# Editing a minibinder against an N-acetyltransferase domain-containing protein

The target is an N-acetyltransferase domain-containing protein from Pseudomonadota.

Target sequence: MTLRPGWIEDAPALARAVAHECVAMKLARLPWPYDLVDAETFLAMPVARDEASCLIFAHDLSDAPILIGGCGIHRGDDGPEFGYWLTPAAWGRGYATEAGRAMLGIARWGLGHRRLTAHPHDDNPASARVLRKLGFIATGRHDARFSRARGGLVPSVGYAITLDDAEVEPPRMAA

Starting binder sequence: MPPPSAEELLRQAREAVEEFKANPQPEGFENVLMVQLHRIFIAYAEELGLEATESDYNRFIEEVAPDLPILRAR

Here is the predicted structure of the unmutated complex.
């Protein structure tokens, strides 16, 4: 599996991979319905100095790399925030944890972050399990957070991780 | 502060590449350099009035890191 930044040429594959209602309903920022123009808009957005946006490619599902998801670091209300998604066909295979470890390395060494947050919806226990595998710890806060796809506030659970040199593994995406 | 020129952005990219090559890196840290170069290239393309395409990024990488083809898009 590999991570790389997205390009406008990725828009058709991105739209096909992410345009599932069950994916959109678990994310805060993804619109629903989702079409090619949404993917083009997303891929054309500038990325801030303290942010990152990558696409996730699986190498073990086909002869060629397949786009299976995305992950990144964006500005949140409580500091830099980690987020990810996978296309449904890629769920339950360890890709999210592997991609997350690589993104934590990018956040620490490329962006200089010492702490990340994450805010999965309450009805997304699979995402919470991924966060715990990555070393995120529940903060004890529960907040309502806006979801574009749901059109309103959704109960969400706060998680945080401290990134120091001894606790952050190097990215393994090239292997 | 004024926005950096295209020439300054090329210099920043070359510095990032040289720093990466000069320092021992654990395996897989190419993604860190890729993220940095992606951000610089987006600003570079904007300054030149280019659409930030994969093919223009690959040309940019050929200019600033010809000996690191793993940095090319895809």
């Amino acid at each position: 599996m590999t991570l790389r930044p997205g390009w406008i040429e990725d828009a058709p594959a991105l739209a096909r991979a992410v345009a599932h209602e069950c994916v959109a309903m678990k994310l805060a920022r993804l619109p629903w319905p989702y079409d090619l123009v949404d993917a083009e808009t997303f891929l054309a957005m500038p990325v801030a100095r303290d942010e990152a946006s990558c696409l996730i490619f699986a190498h073990d599902l086909s002869d060629a790399p397949i786009l299976i998801g995305g992950c990144g670091i964006h500005r949140g209300d409580d500091g830099p925030e980690f987020g990810y998604w996978l296309t449904p066909a890629a769920w339950g295979r360890g890709y999210a944890t592997e991609a997350g470890r690589a993104m934590l390395g990018i956040a620490r060494w490329g962006l200089g972050h010492r702490r990340l947050t994450a805010h999965p919806h309450d009805d997304n226990p699979a995402s919470a399990r991924v966060l715990r595998k990555l070393g995120f710890i529940a903060t004890g806060r529960h907040d309502a957070r806006f979801s574009r796809a749901r059109g309103g506030l959704v109960p969400s659970v706060g998680y945080a991780i401290t990134l120091d040199d001894a606790e952050v593994e190097p990215p393994r995406m090239a292997a | 502060m004024p926005p950096p020129s295209a020439e300054e952005l090329l210099r920043q990219a070359r510095e990032a590449v040289e720093e990466f090559k000069a320092n021992p890196q654990p395996e897989g840290f190419e993604n860190v350099l890729m993220v940095q170069l992606h951000r610089i290239f987006i600003a570079y393309a904007e300054e030149l009035g280019l659409e930030a395409t994969e093919s223009d990024y690959n040309r940019f990488i050929e200019e600033v890191a010809p000996d690191l083809p793993i940095l090319r898009a895809r």

All structures and changes in binding described here come from computation, with no experimental measurement behind them.

## Candidate 1: G28Y and F29I

Both edits fall in the binder's second helix, and neither old residue has assignable contacts because the starting design cannot be reliably placed on the target. The candidate ranks about the same, so the starting design remains the baseline. Adding an aromatic ring at one position and trading one for a branched chain at the next leaves the placement unresolved.

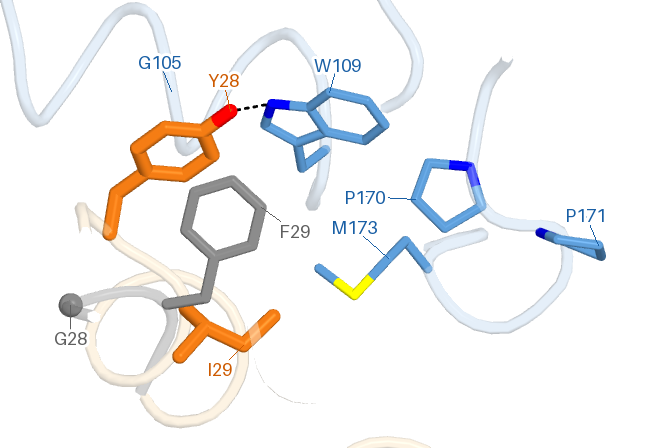
Binder edits G28Y and F29I with target G105, W109, P170, P171 and M173, showing old side chains in gray, new ones in orange and target residues in blue. Each close-up shows one of several predicted models, with close polar atoms joined by dashes; the text follows the consensus of the predictions, so the two can differ.

## Candidate 2: H38V and E51I

Hydrophobic residues replace binder H38, in helix 2, and binder E51, in a loop, neither of which has known partners. This is a poorer predicted binder, and both edits are dropped. Its position on the target is still uncertain, so contacts cannot explain the decline.

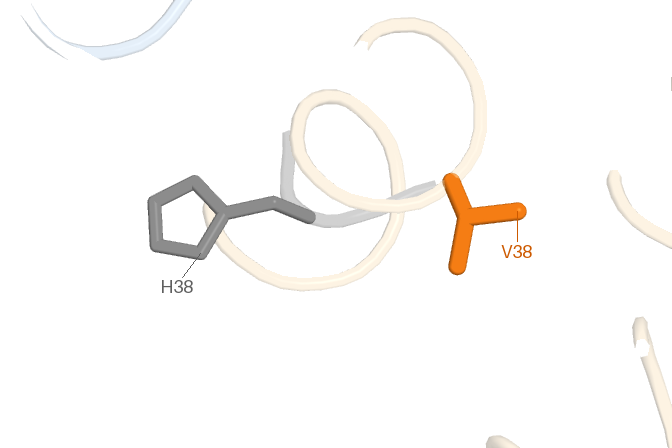
Binder edit H38V, with the old binder overlaid on the new pose and no target residue near enough to draw.

## Candidate 3: E54M

Binder E54, in helix 3 and without a defined contact, becomes methionine. Predicted affinity increases sharply, and the candidate becomes the baseline.

The binder now has a well-defined placement. Its M54 lies against target W7 and E9, and its backbone hydrogen-bonds to E9. Methionine probably helps in two ways: it offers the tryptophan ring a flexible, nonpolar partner, and it removes a negative charge that would sit beside the target's glutamate.

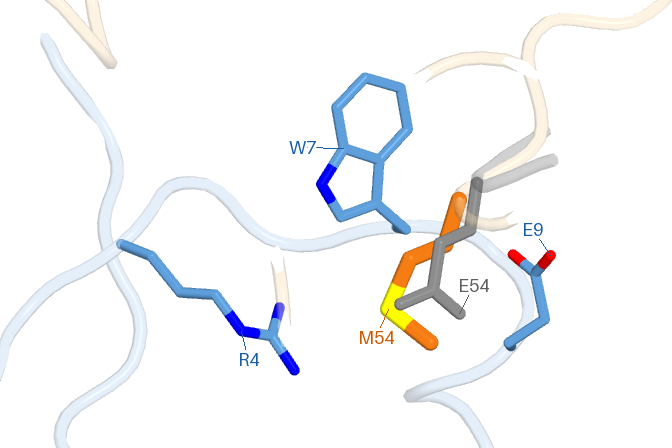
Binder edit E54M with target R4, W7 and E9.

## Candidate 4: E30W and V32D

In helix 2, binder E30 rests against target M173, while binder V32 meets target I106, W109 and P171. Changing them to tryptophan and aspartate is predicted to weaken binding greatly, and the baseline stands.

Binder W30 finds no lasting partner, and D32 only grazes target I106 and G110. Putting a charge against a hydrophobic patch is a likely cost, although the two edits are not tested separately.

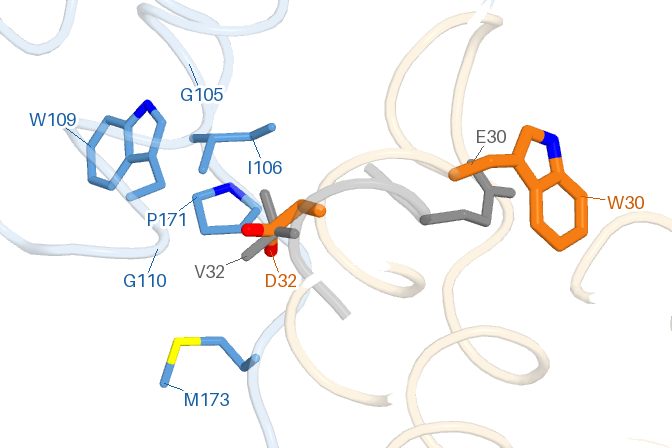
Binder edits E30W and V32D with target I106, W109, G110, P171 and M173.

## Candidate 5: P26V and T53D

Two binder loop residues change: P26, which contacts target P170, and T53, which brushes target W7, I8 and E9. Predicted affinity is essentially unchanged, and neither edit is kept.

Binder V26 contacts target P171, and D53 brings a like charge near target E9. Elsewhere, binder F29 loses its contacts with target W109 and P170, while binder R39 trades packing against target R49 for a hydrogen bond to its backbone. Gains and losses may cancel.

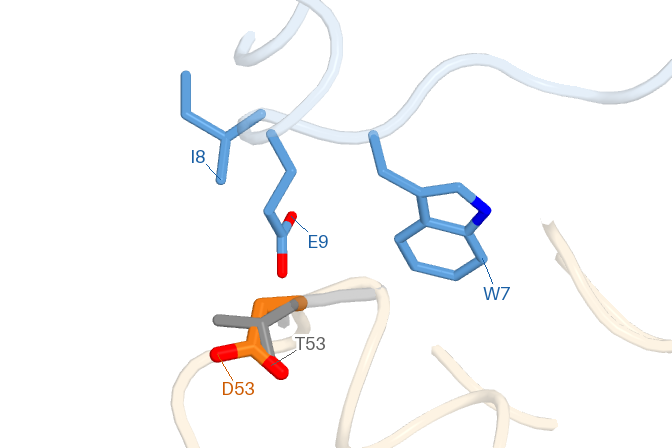
Binder edit T53D with target W7, I8 and E9.

## Candidate 6: A73D

Aspartate replaces A73, which sits in the binder's terminal loop against target R4. The candidate ranks worse and is set aside.

Binder D73 retains that contact and hydrogen-bonds to target W7, and binder R39 gains a bond to the backbone of target R49. However, target E9 loses both its packing with binder M54 and its bond to the backbone of binder S55. The looser hold on E9 may outweigh the new bonds.

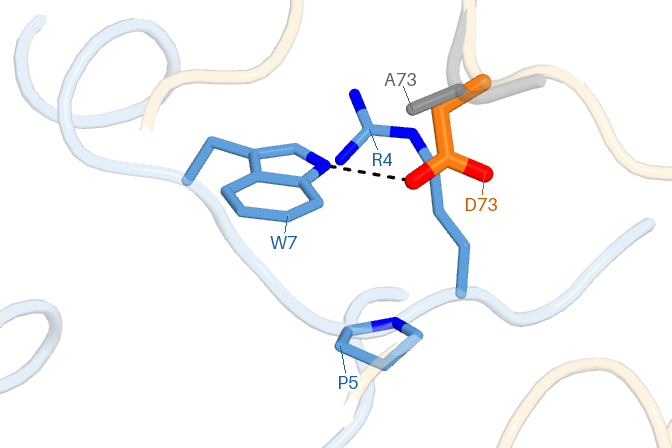
Binder edit A73D with target R4, P5 and W7.

## Candidate 7: E30K and R39K

Two residues of helix 2 become lysine. Binder E30 touches target M173, while binder R39 lies against target R49 and hydrogen-bonds to the backbone of target A48 and E51. The result is a better predicted binder, and both edits enter the baseline.

Binder K30 has no persistent contact, but K39 bonds to the backbone of target A48, R49 and E51. Lysine's compact charged tip may fit this loop's carbonyl oxygens better than arginine's broad one. The charge reversal at position 30 could also contribute, so the credit belongs to the pair.

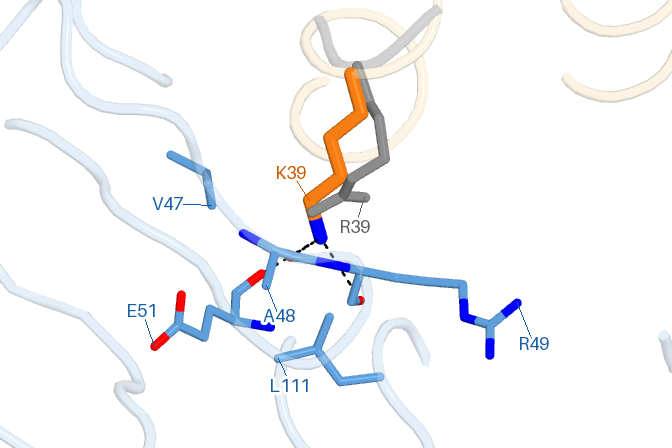
Binder edit R39K with target V47, A48, R49, E51 and L111.

## Candidate 8: H38R

Arginine replaces binder H38, which lies against target P5 and W7 from helix 2. The ranking hardly moves, and histidine stays.

Binder R38 preserves both contacts and hydrogen-bonds to the backbone of target G6 and L43, while binder M34 gains contact with target P5. The cost of ordering and desolvating a long, charged side chain may offset these additions.

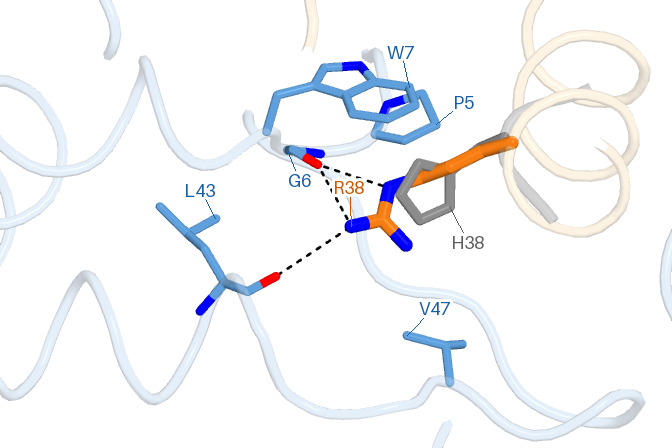
Binder edit H38R with target P5, G6, W7, L43 and V47.

## Candidate 9: F20Y

This edit adds a hydroxyl to binder F20, a helix 1 residue that only skims target M173. Predicted binding is about the same, and the baseline is retained. Binder Y20 makes no consistent target contact, suggesting that the position is too peripheral for this small change to matter.

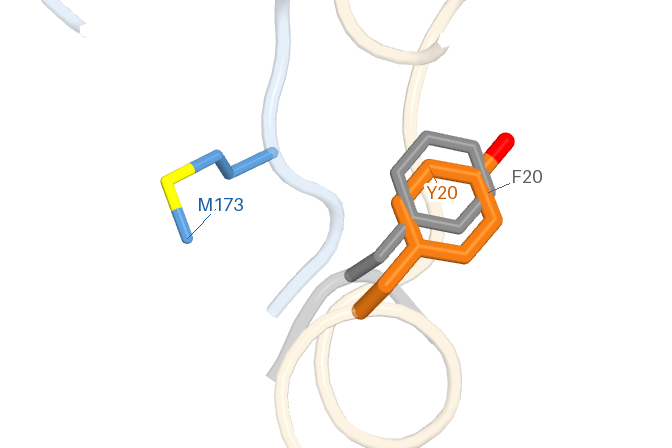
Binder edit F20Y with target M173.

## Candidate 10: P26D

Binder loop residue P26, which has no stable target contact in the current baseline, becomes aspartate. The edit is predicted to strengthen binding and is carried forward.

Binder D26 settles against target R172 and hydrogen-bonds to its backbone, and binder V32 gains contact with target G110. A short carboxylate plausibly suits this spot because it can accept a backbone hydrogen bond while complementing the arginine's positive charge.

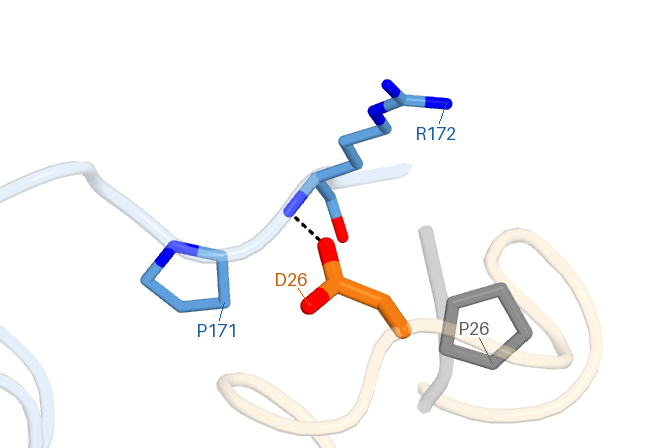
Binder edit P26D with target P171 and R172.

## Candidate 11: H38R

In the updated baseline, binder H38 touches target P5 and W7 and hydrogen-bonds to the backbone of target G6. Substituting arginine leaves predicted affinity level, so the edit is not adopted. R38 reproduces the same interactions, apparently offering nothing that histidine lacks.

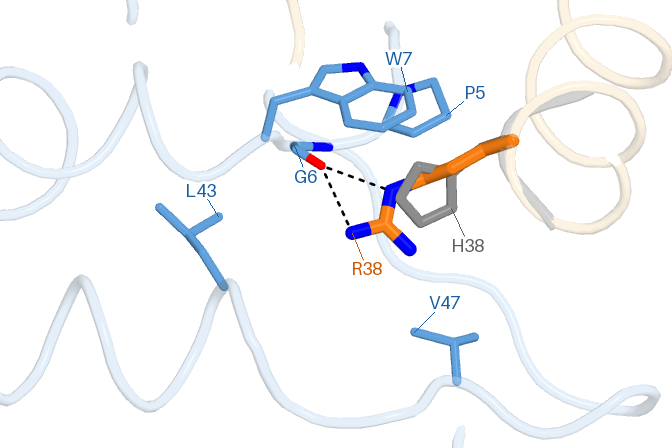
Binder edit H38R beside target P5, G6, W7, L43 and V47.

## Candidate 12: N23M and T53Y

Both edits enlarge binder loop residues. N23 contacts target R172 and M173 and hydrogen-bonds to the R172 backbone, while binder T53 lightly touches target W7, I8 and E9. The candidate ranks far worse and is discarded.

The binder can no longer be placed with confidence. Methionine cannot reproduce asparagine's side-chain hydrogen bonding, and tyrosine might crowd the neighboring binder M54, but either or both could be responsible.

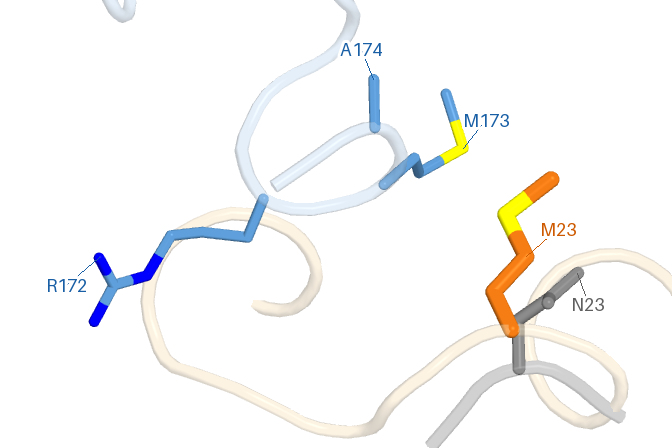
Binder edit N23M with target R172, M173 and A174.

## Candidate 13: S55T

Threonine replaces binder S55, whose backbone in helix 3 hydrogen-bonds to target E9. There is no clear change in predicted affinity, and serine remains. Binder T55 keeps the backbone bond and adds a side-chain bond to the same glutamate, which may do little more than replace a bond to water.

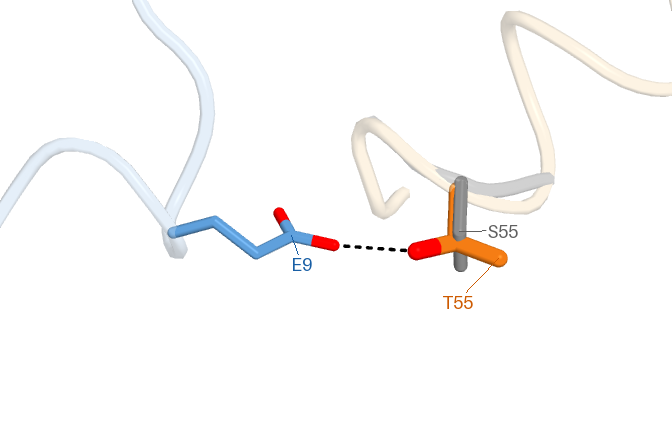
Binder edit S55T with target E9.

## Candidate 14: D26F

Phenylalanine replaces binder D26, the loop residue that contacts target R172 and bonds to its backbone. Predicted affinity is lower, so the baseline keeps aspartate.

Binder F26 makes only glancing contact with target E169, P170 and P171. Binder M34 picks up target R4, while V32 loses target G110. The ring cannot form aspartate's hydrogen bond and seems to find too little surface to compensate.

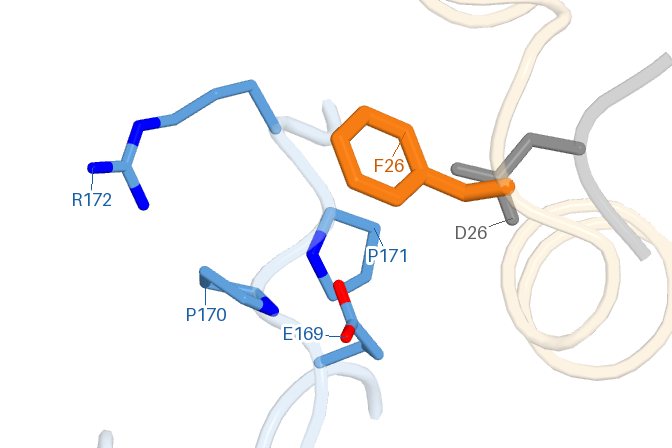
Binder edit D26F with target E169, P170, P171 and R172.

## Candidate 15: T53V and Y57M

Binder T53 sits in a loop at the fringe of target W7, I8 and E9, and binder Y57 leans on W7 from helix 3. With valine and methionine in their places, predicted affinity decreases steeply. Neither edit is retained.

The binder shifts, neither new residue holds a target contact, and binder M54 loses its interactions with target W7 and E9. Tyrosine's ring may help seat helix 3, although this pair of edits cannot establish that.

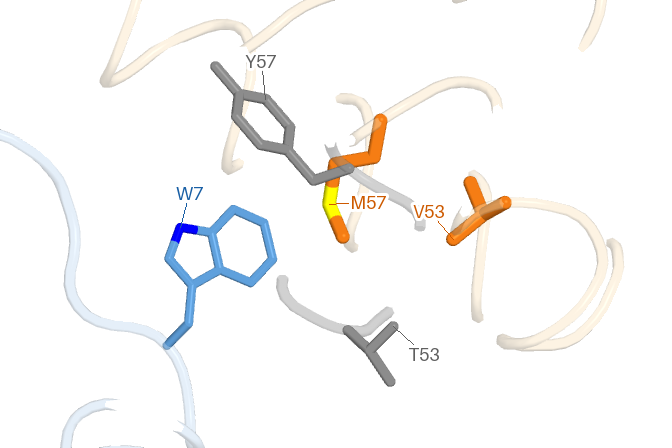
Binder edits T53V and Y57M with target W7, with the old binder overlaid on the new pose.

## Candidate 16: H38R and A73S

Arginine replaces binder H38, which engages target P5, G6 and W7, and serine replaces binder A73, which rests on target R4. The candidate ranks alongside the baseline and does not replace it.

Binder R38 matches histidine's contacts, and M34 gains target P5. Binder S73 exchanges the R4 contact for a hydrogen bond to target W7. Together these appear to be an even trade.

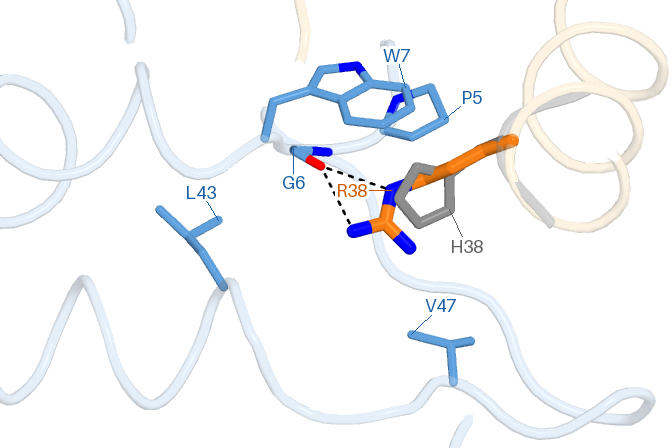
Binder edit H38R among target P5, G6, W7, L43 and V47.

## Candidate 17: F29L and S55T

Binder F29 lies against target P171 and M173 from helix 2, and the backbone of binder S55 bonds to target E9. Changing them to leucine and threonine gives a comparable predicted binder, so the baseline holds.

Binder L29 keeps both partners, T55 adds its bond to target E9, and binder V32 loses target I106. An aromatic ring seems dispensable at position 29, at least in this combination.

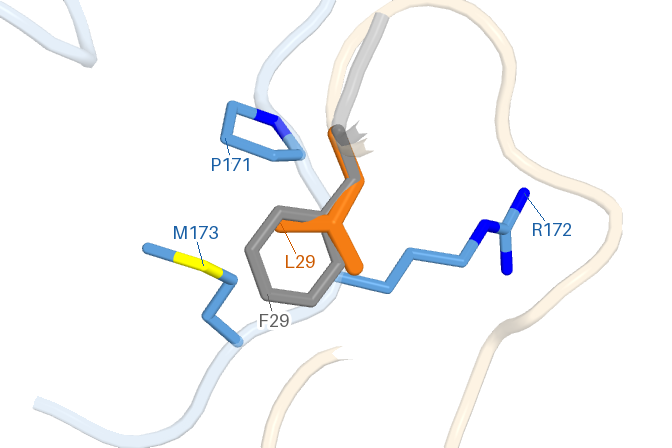
Binder edit F29L with target P171, R172 and M173.

## Candidate 18: A73S

Binder A73, the terminal-loop residue touching target R4, becomes serine with no accompanying edit. Predicted affinity stays about level, and alanine is kept. Binder S73 again bonds to target W7 in place of the R4 contact, while binder V32 loses target I106. The new bond may simply balance the lost packing.

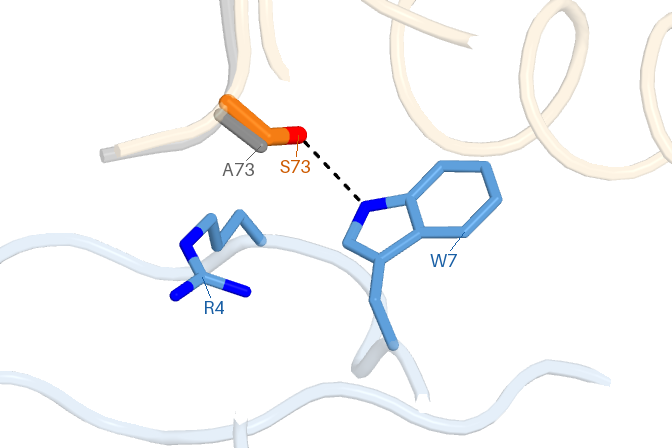
Binder edit A73S with target R4 and W7.

## The final design: P26D, E30K, R39K and E54M

Candidate 10 is the best design overall. It ranks far better than the start and has a confidently predicted interface.

Final binder sequence: MPPPSAEELLRQAREAVEEFKANPQDEGFKNVLMVQLHKIFIAYAEELGLEATMSDYNRFIEEVAPDLPILRAR

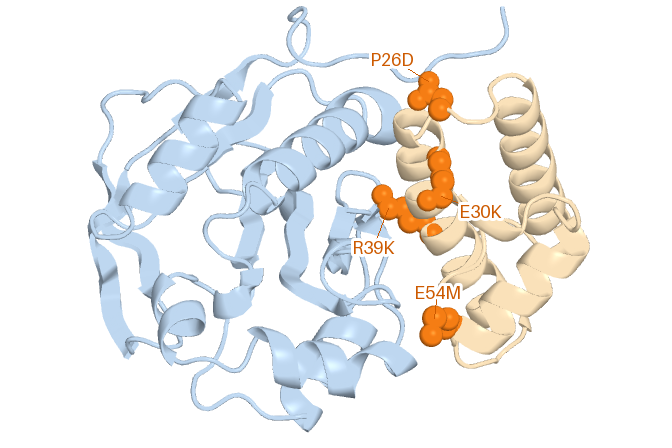
The final complex, with the target in pale blue, the binder in pale orange and the side chains of P26D, E30K, R39K and E54M as orange spheres.

## What the predictions favor against this target

Around target W7 and E9, the predictions favor nonpolar packing backed by main-chain hydrogen bonds. Methionine in place of glutamate at binder position 54 gives the one large gain. Binder H38, F41 and Y57 also contact W7, while the backbones of M54 and S55 hold E9.

At target I106, W109 and G110, a hydrophobic residue such as binder V32 appears preferable, supported by N31 and V35. Target P171 and M173 accept phenylalanine or leucine from binder position 29.

The target's loops favor side chains that hydrogen-bond to their backbone: binder N23 and D26 at target R172, and binder K39 at target A48, R49 and E51. The benefit of K39 is seen only together with K30.

The predictions argue against phenylalanine at binder position 26 and aspartate at 73. They strongly disfavor the pairs E30W with V32D, N23M with T53Y, and T53V with Y57M, each of which disrupts established contacts. New hydrogen bonds from binder positions 38, 55 and 73 bring no predicted gain, so they do not justify giving up existing packing.